# A nanobody against arsenate reductase, mutant by mutant

Our target was a bacterial arsenate reductase.

Target sequence: MAATLYGFRSCDMVRNAIKWLDANGVAYTFFDYRKDALDPAVVDDWFARADWELVFNRNSTTFKELPEQQKVGIDAQRAKQMMLAETNLIKRPVLDTGDQLLLGFKAANWATALGK

Starting nanobody, numbered sequentially along the chain: QVQLQESGGGLVQPGGSLRLSCAASGFTIIDYYMYWVRQAPEKGLEWVSTITKREGNTYYKDSVKGRFTVSRDNAKNTLYLQMNSLKPEDAAQYYCAKGDSNGRYFSLAFLSRGQGTQVTVSS

A model of the two together, with the target as the first chain:
């Protein structure tokens, strides 16, 4: 099955991932979740395979600037709602190969996971 | 240290039911994503179901949704899979698997799992 790479092209990590995938002959479709709305079912699928706390981007300025009351008690359902409302709260890139889900780009880790 | 022991497999007719158990030791199951995966002869590992750490949200492969139910008994440190309306295509070796505590990368091949329990569905 062809892989799907999620993110947006202005992000350095996403551009680095694209360069790496192209250089290593990995076929993929790019999904820009700033251009098209991310399907809530895709978030459910990510949460089924990976710890939602690793998909939820707490390191963004957007998250850090939230009122403290909005930052406590976040569970998976609340995180999903927040991510769908604000794409800065989504980890980027995400690579889904069907059998694997890779969160964030690191060339050495992707080489191991993808057999390159 | 980490040990997972699956049981409850067997031979059933199409439409029958089985309940699989997975006794865990060396870790506390509520603190981890726990999975059921399966492998049919000459096929790769296939994800079946997930129960998430702490919250216990459940997820299922589309082909088993509505027929299978994952659950856990945290006091017994045991994971279960209730399988109803079994079909021949469900026949496989079933494994419970422990998620990685810092899993930036999900891969079926790298999950810690037990020895498995065989489910056979035949008319």
């Amino acid at each position: 099955m062809a892989a799907t790479l999620y993110g947006f092209r202005s992000c350095d990590m996403v551009r680095n991932a694209i360069k790496w995938l192209d250089a290593n002959g990995v076929a993929y479709t790019f999904f820009d979740y700033r251009k098209d709305a991310l399907d809530p079912a895709v978030v459910d699928d990510w949460f089924a395979r990976a710890d939602w706390e690793l998909v939820f981007n707490r390191n963004s300025t957007t998250f850090k600037e939230l009122p403290e009351q909005q930052k406590v008690g976040i569970d998976a359902q609340r995180a999903k709602q927040m991510m769908l409302a604000e794409t800065n709260l989504i980890k980027r890139p995400v690579l889904d190969t069907g059998d694997q889900l890779l969160l964030g780009f690191k060339a050495a880790n992707w080489a191991t996971a993808l057999g390159k | 240290q980490v040990q997972l022991q699956e049981s409850g497999g067997g031979l059933v007719q199409p439409g029958g039911s089985l309940r699989l158990s997975c006794a865990a030791s060396g870790f506390t199951i509520i603190d981890y994503y726990m999975y059921w995966v399966r492998q049919a002869p000459e096929k790769g590992l296939e994800w079946v179901s997930t129960i998430t750490k702490r919250e216990g949200n459940t997820y299922y492969k589309d082909s088993v949704k509505g027929r299978f139910t994952v659950s856990r008994d945290n006091a017994k440190n045991t994971l279960y899979l209730q399988m109803n309306s079994l079909k021949p295509e469900d026949a496989a070796q079933y494994y419970c698997a422990k998620g990685d505590s810092n899993g930036r990368y999900f891969s079926l091949a790298f999950l810690s799992r037990g020895q498995g329990t065989q489910v056979t569905v035949s008319s």

Every structure and every effect on binding here came from a computational model, so take them as plausible estimates rather than measurements.

## 1. T50Y/Y59K

We began with the starting nanobody as the running best, and with two replacements in its CDR2, T50Y/Y59K. Thr50 lay against the target's Ala48 and hydrogen-bonded to its backbone, while Tyr59 rested on the target's helical residues Asp44, Phe47 and Ala48.

Predicted binding was far weaker, and the pair was dropped. The model could not place this mutant reliably, so its contacts were unknown. Tyrosine may have crowded the helix, or lysine covered it less well than a ring, but the two effects could not be separated.

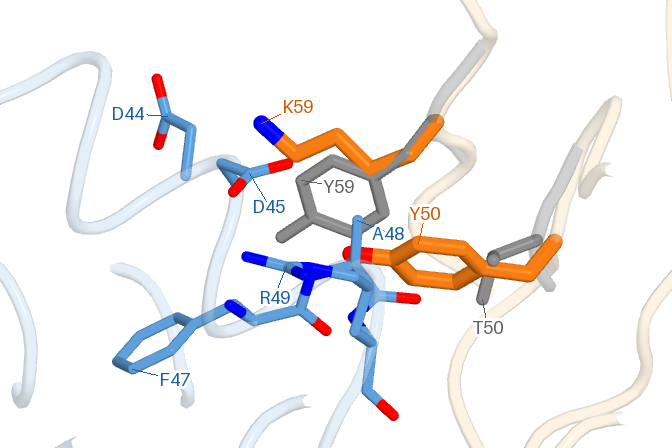
T50Y/Y59K laid onto the earlier pose near target Asp44, Phe47 and Ala48, with old side chains gray, new ones orange and target residues blue. Throughout, dashed lines are the polar contacts of just the one model drawn; the text counts only contacts that most of the models share.

## 2. E55G

E55G removed a CDR2 side chain. Glu55 had hydrogen-bonded to the target's Trp52 and the backbone of its Ala76, while sitting near the like charge of its Asp75.

This was predicted to impair binding and was not kept. No dependable pose emerged. Perhaps losing the hydrogen bonds, or loosening the loop with glycine, cost more than relief from repulsion could repay.

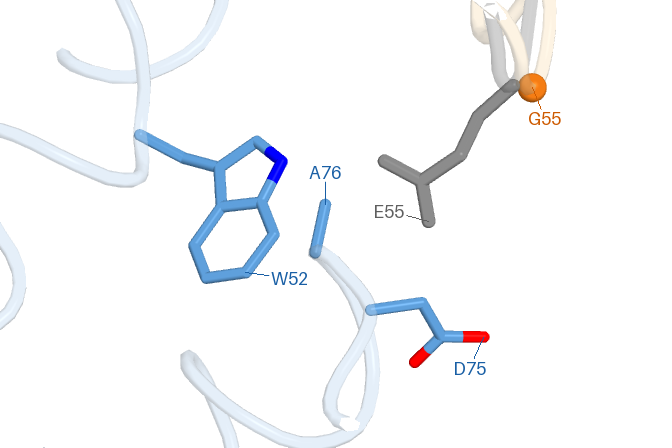
E55G laid onto the earlier pose, beside target Trp52, Asp75 and Ala76.

## 3. T50D

With T50D, we swapped the threonine that touched and hydrogen-bonded to the target's Ala48 for a charged residue of similar size.

The mutant was predicted to bind much more weakly and was set aside. Its placement was uncertain, but consider the chemistry: aspartate lacks threonine's methyl group and hydroxyl donor, and its charge would probably be costly to bury against a helix.

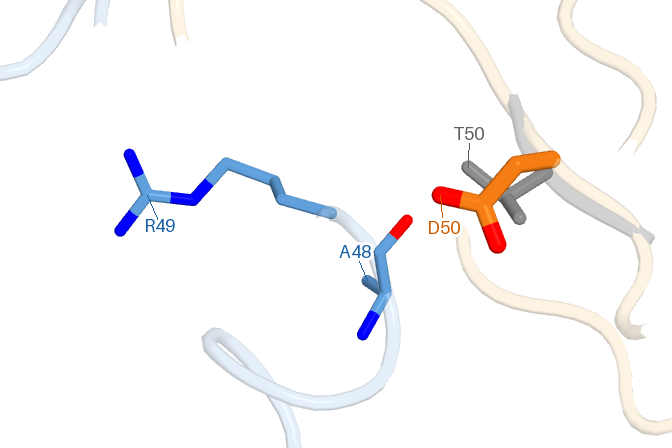
T50D overlaid on the earlier pose, with target Ala48 and Arg49.

## 4. T50I/N57D

T50I/N57D combined two CDR2 replacements. Thr50 held the backbone of the target's Ala48, whereas Asn57 only grazed the target's Ala76.

Together they were predicted to impair binding severely, and neither was retained. The model gave no trustworthy arrangement. Isoleucine branches like threonine but is larger and has no hydroxyl, which may have mattered, although the new charge at 57 could also have contributed.

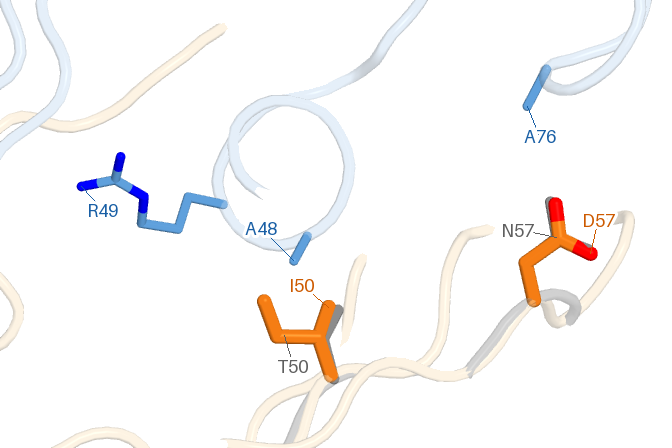
T50I/N57D laid onto the earlier pose, near target Ala48, Arg49 and Ala76.

## 5. Y59F/S107R

Next came Y59F/S107R. In CDR2, Tyr59 covered the target's Asp44, Phe47 and Ala48; in CDR3, Ser107 leaned on the target's Gln100.

Predicted binding was weaker, so the running best stood. Without a reliable pose, we could only speculate: the tyrosine hydroxyl may have been useful, or arginine may have been too long for serine's place.

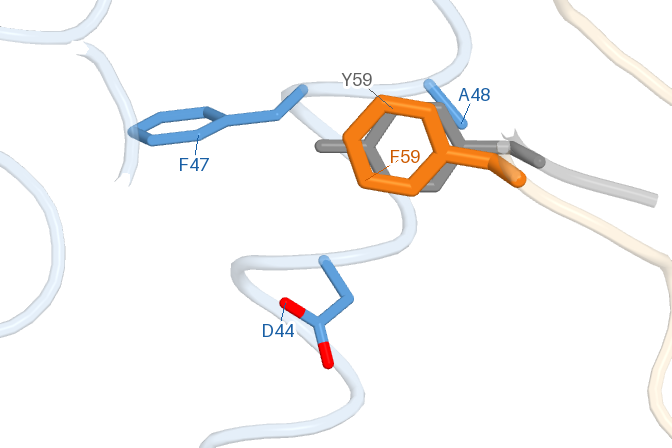
The Y59F replacement, with target Asp44, Phe47 and Ala48.

## 6. Y35M

Y35M took us to CDR1, where Tyr35 made a hydrogen bond to the backbone of the target's Arg49.

Here predicted binding was much weaker, and tyrosine stayed. The mutant had no convincing position on the target. Methionine cannot stand in for a hydroxyl held out on a rigid ring, so loss of that bond was a likely cause.

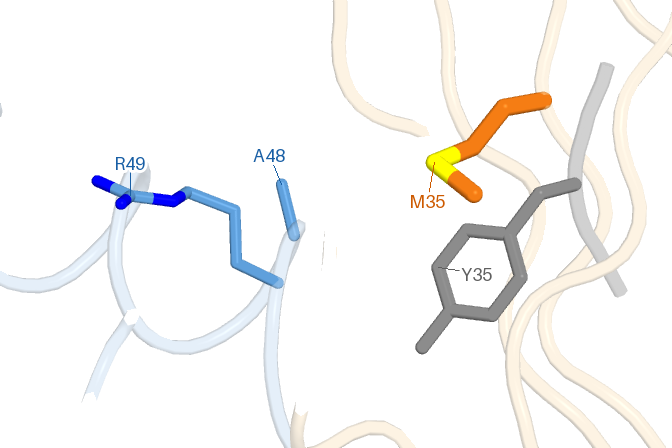
Y35M beside target Ala48 and Arg49.

## 7. F106L

In CDR3, F106L exchanged an aromatic ring for a smaller hydrophobic group. Phe106 lay against the target's Arg49, and its backbone hydrogen-bonded to that of Leu101, on a target strand.

The mutant was predicted to bind more weakly and went no further. Its contacts could not be established. Leucine can make the same backbone bond, which suggested that the ring itself mattered, perhaps as a broad face for the arginine.

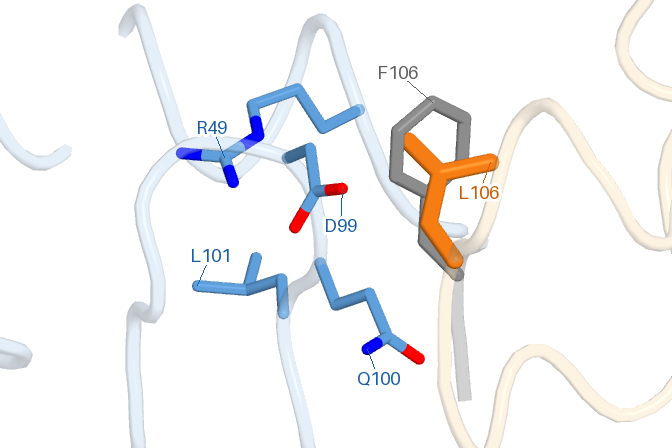
F106L among target Arg49, Asp99, Gln100 and Leu101.

## 8. Y33W

Y33W enlarged a CDR1 ring. Tyr33 hydrogen-bonded to the target's backbone at Phe47, Ala50 and Trp52, and nestled against its loop residues Ala50 and Asp51.

The replacement was predicted to impair binding greatly and was discarded. The model settled on no clear pose. Tryptophan can donate a hydrogen bond, but from a different point on a bulkier ring, so it probably could not reach the same backbone groups.

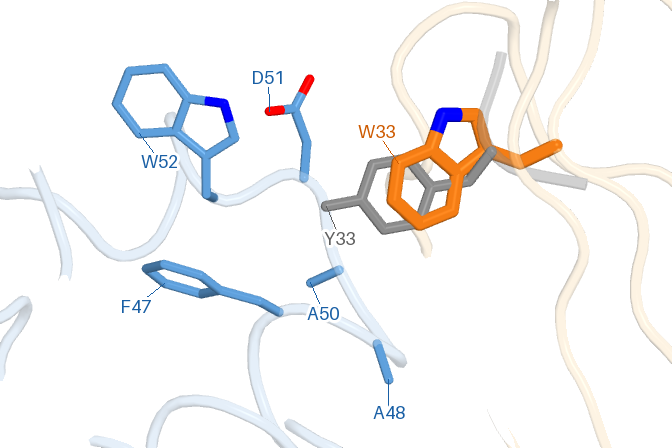
Y33W with target Phe47, Ala50, Asp51 and Trp52.

## 9. Y33L/Y59R

Y33L/Y59R replaced two binder tyrosines: Tyr33, bonded to the target's backbone around Ala50, and Tyr59, lying on the target's Asp44, Phe47 and Ala48.

Weaker binding was predicted, and both tyrosines remained. Again the complex was uncertain. Leucine's side chain cannot hydrogen-bond, and arginine may pack less neatly than a ring; either could have been responsible.

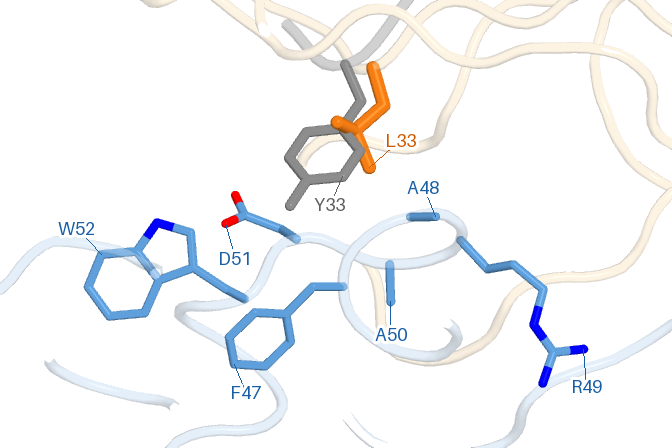
The Y33L replacement beside the target stretch from Phe47 to Trp52.

## 10. Y35E/S107N

In Y35E/S107N, the outgoing residues were Tyr35, which reached the backbone of the target's Arg49, and Ser107, which touched the target's Gln100.

This mutant was predicted to bind far more weakly and was left behind. It could not be positioned with confidence. As with methionine, glutamate at 35 would lack tyrosine's ring and hydroxyl, although a cost from Asn107 could not be excluded.

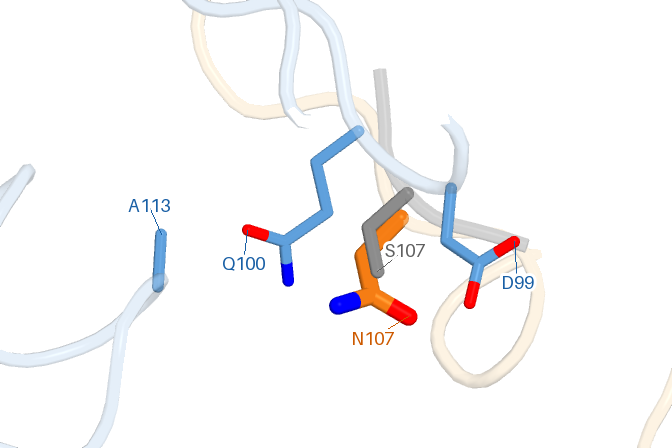
S107N overlaid on the earlier pose, near target Asp99, Gln100 and Ala113.

## 11. T50F

T50F put a nonpolar ring where Thr50 had touched the target's Ala48 and bonded to its backbone.

Predicted binding was far weaker, and threonine kept its place. There was no reliable pose to inspect, but notice the pattern: mutants carrying tyrosine, aspartate, isoleucine or phenylalanine here all fared badly. The site seemed to call for something small, neutral and able to donate a hydrogen bond.

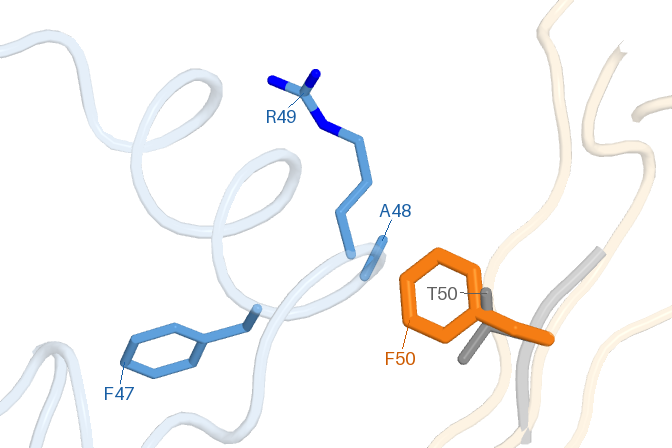
T50F laid onto the earlier pose, with target Phe47, Ala48 and Arg49.

## 12. F106E

F106E introduced a negative charge where Phe106 had rested on the target's Arg49 and paired with the backbone of its Leu101.

It was predicted to impair binding and was not adopted. You might have expected a salt bridge to the arginine, but the pose was too uncertain to tell. Taken with the leucine mutant, this suggested that the ring offered something neither charge nor a smaller hydrophobic group supplied.

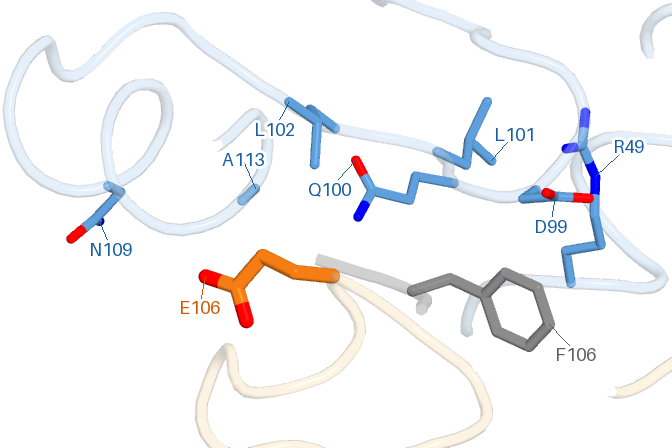
F106E overlaid on the earlier pose, with target residues including Arg49, Gln100 and Leu101.

## 13. L108I

L108I shifted a side-chain branch in CDR3, where Leu108 only brushed the target's Asp99.

Predicted binding was essentially unchanged, and the starting nanobody remained the running best. Isoleucine made the same glancing contact, so presumably little depended on the exact shape here.

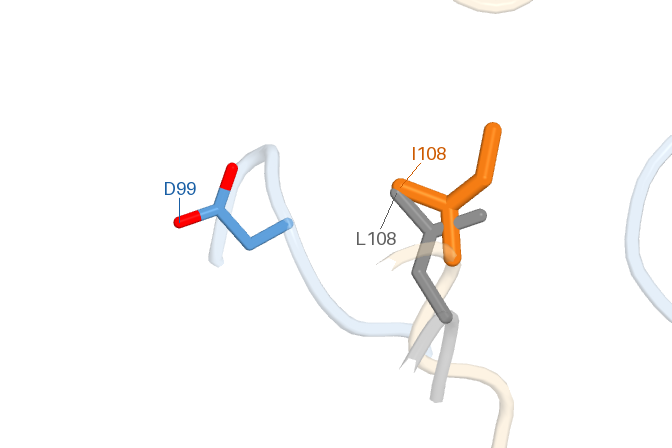
L108I next to target Asp99.

## 14. Y105I

Y105I replaced a CDR3 tyrosine that lay against the target's Leu102, Asn109 and Trp110 and hydrogen-bonded to that same Asn109.

The mutant was predicted to bind far more tightly and became the running best. Ile105 still touched the target's Leu102 and Asn109, gave up Trp110 and the hydrogen bond, and picked up Ala113. A compact hydrophobic side chain probably fitted better where the target's strand met its helix. Here, shape seemed to be worth more than a hydrogen bond.

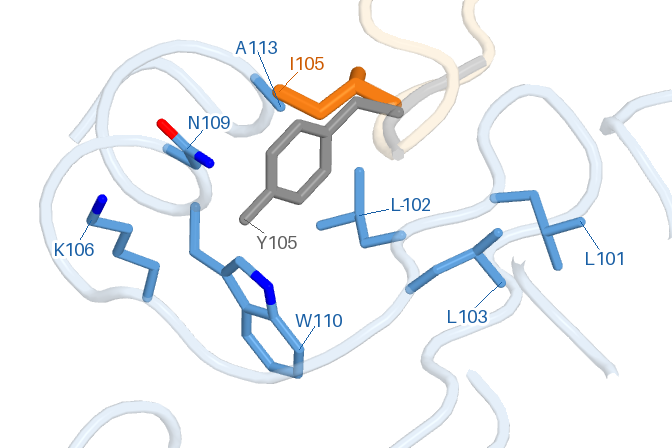
Y105I with target residues including Leu102, Asn109, Trp110 and Ala113.

## 15. N57T

With Ile105 in place, N57T changed the CDR2 asparagine that skimmed the target's Ala76.

Predicted binding stayed about the same, and the running best was unchanged. Thr57 made no lasting contact with the target. Elsewhere, the binder's Glu55 no longer sat close to the target's Asp75, and the binder's Ser107 lost a hydrogen bond to the target's Gln100. Those changes may have offset each other.

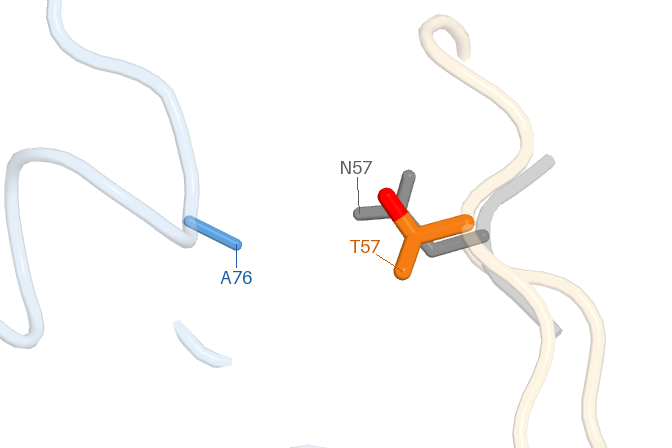
N57T near target Ala76.

## 16. G103N/F110A

G103N/F110A altered two CDR3 positions. Gly103 lightly touched the target's Leu54 and Leu103, and Phe110 did the same with the target's Gln100, Thr112 and Ala113.

The pair was predicted to improve binding and joined Y105I in the running best. Asn103 just reached the target's Leu54, Ala110 had no persistent partner, and the binder's Ser107 lost its hydrogen bond to the target's Gln100. These contacts did not explain the gain. The loop's preferred shape may have changed, but neither replacement could be credited alone.

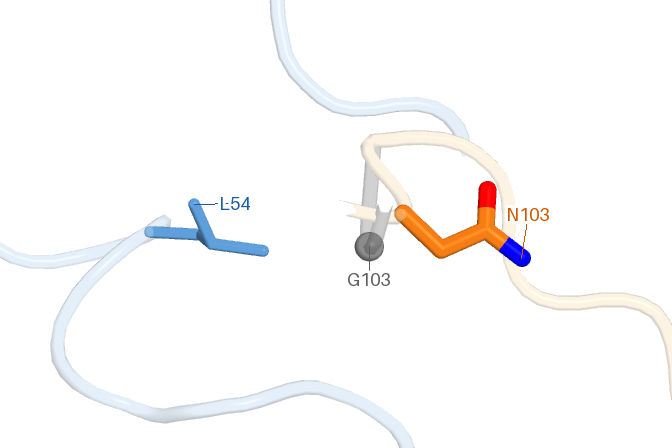
The G103N replacement beside target Leu54.

## 17. R104E/I105M

R104E/I105M changed neighbours in CDR3. Arg104 paired its backbone with that of the target's Leu103, while its positive charge sat near the target's Lys91. Ile105 touched the target's Leu102, Asn109 and Ala113.

The mutant was predicted to bind about as tightly as the running best and was not carried forward. Glu104 kept the backbone bond and formed salt bridges with the target's Lys91 and Lys106. However, Met105 lost the target's Ala113, and the binder's Tyr33 lost its bond to the backbone of the target's Trp52. Better charge pairing may have been cancelled by poorer fit, or the salt bridges may simply have been worth little.

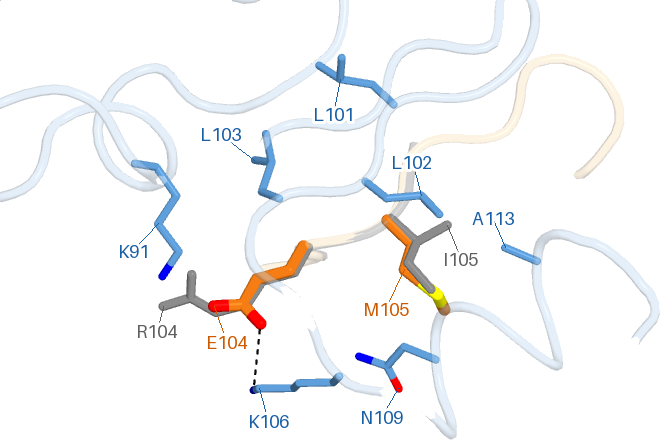
R104E/I105M with target residues including Lys91, Leu103, Lys106 and Ala113.

## 18. N57T

N57T was now made in the running best carrying Ile105, Asn103 and Ala110, where Asn57 had only a faint contact with the target's Ala76.

Predicted binding was stronger, and the replacement was kept. Thr57 itself still only grazed that alanine. Elsewhere, the binder's Tyr33 gained packing against the target's Phe47 and Trp52, and its Lys53 against the target's Glu53, while its Leu108 lost a backbone bond to the target's Asp99. Since the same replacement had been neutral earlier, its benefit was probably indirect and dependent on the surrounding sequence.

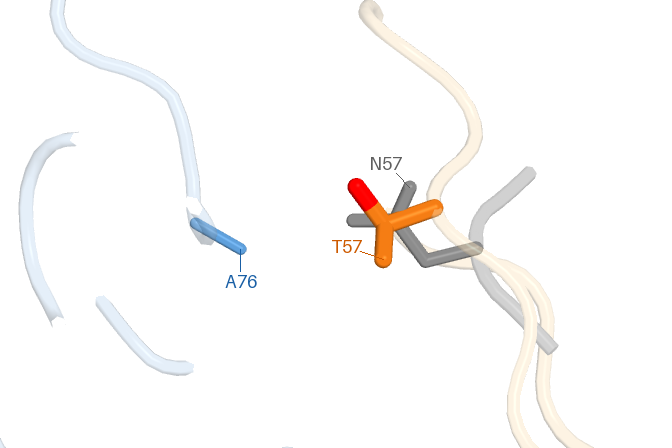
N57T alongside target Ala76.

## The overall best and what the target wanted

The overall best carried N57T/G103N/Y105I/F110A. It had a confidently modelled interface and was predicted to bind far more tightly than the starting nanobody.

Final sequence: QVQLQESGGGLVQPGGSLRLSCAASGFTIIDYYMYWVRQAPEKGLEWVSTITKREGTTYYKDSVKGRFTVSRDNAKNTLYLQMNSLKPEDAAQYYCAKGDSNNRIFSLAALSRGQGTQVTVSS

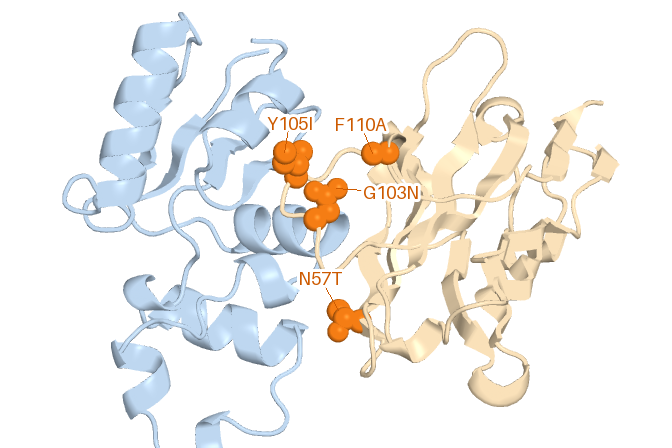
The whole final complex, with the target pale blue, the binder pale orange and side chains that differ from the start as orange spheres.

So what did the predictions favor? Around the target's Phe47 to Trp52, they favored hydroxyl-bearing side chains that could reach the backbone: the binder's Tyr33, Tyr35 and the small Thr50. Every mutant that disturbed these had weaker predicted binding, so bulk or charge at 50 and loss of either tyrosine were the main things to avoid.

Nearby, the binder's aromatic Trp47 and Tyr59 covered the target's Ala48, and its Lys53 formed salt bridges with the target's Asp51 and Glu53. The evidence here was thinner, since Trp47 and Lys53 were never varied and Tyr59 never alone. At binder position 55, glutamate was preferred to glycine, although its original hydrogen bonds were absent from the final model.

In CDR3, the predictions favored keeping the backbones of residues 104 and 106 paired with the target's strand, with phenylalanine at 106 rather than leucine or glutamate. Added salt bridges brought no net gain in the mutant that had them, and a replacement at the rim could depend on its context. The clearest preference in this loop was at 105, for a compact, hydrophobic isoleucine against the target's Leu102, Asn109 and Ala113.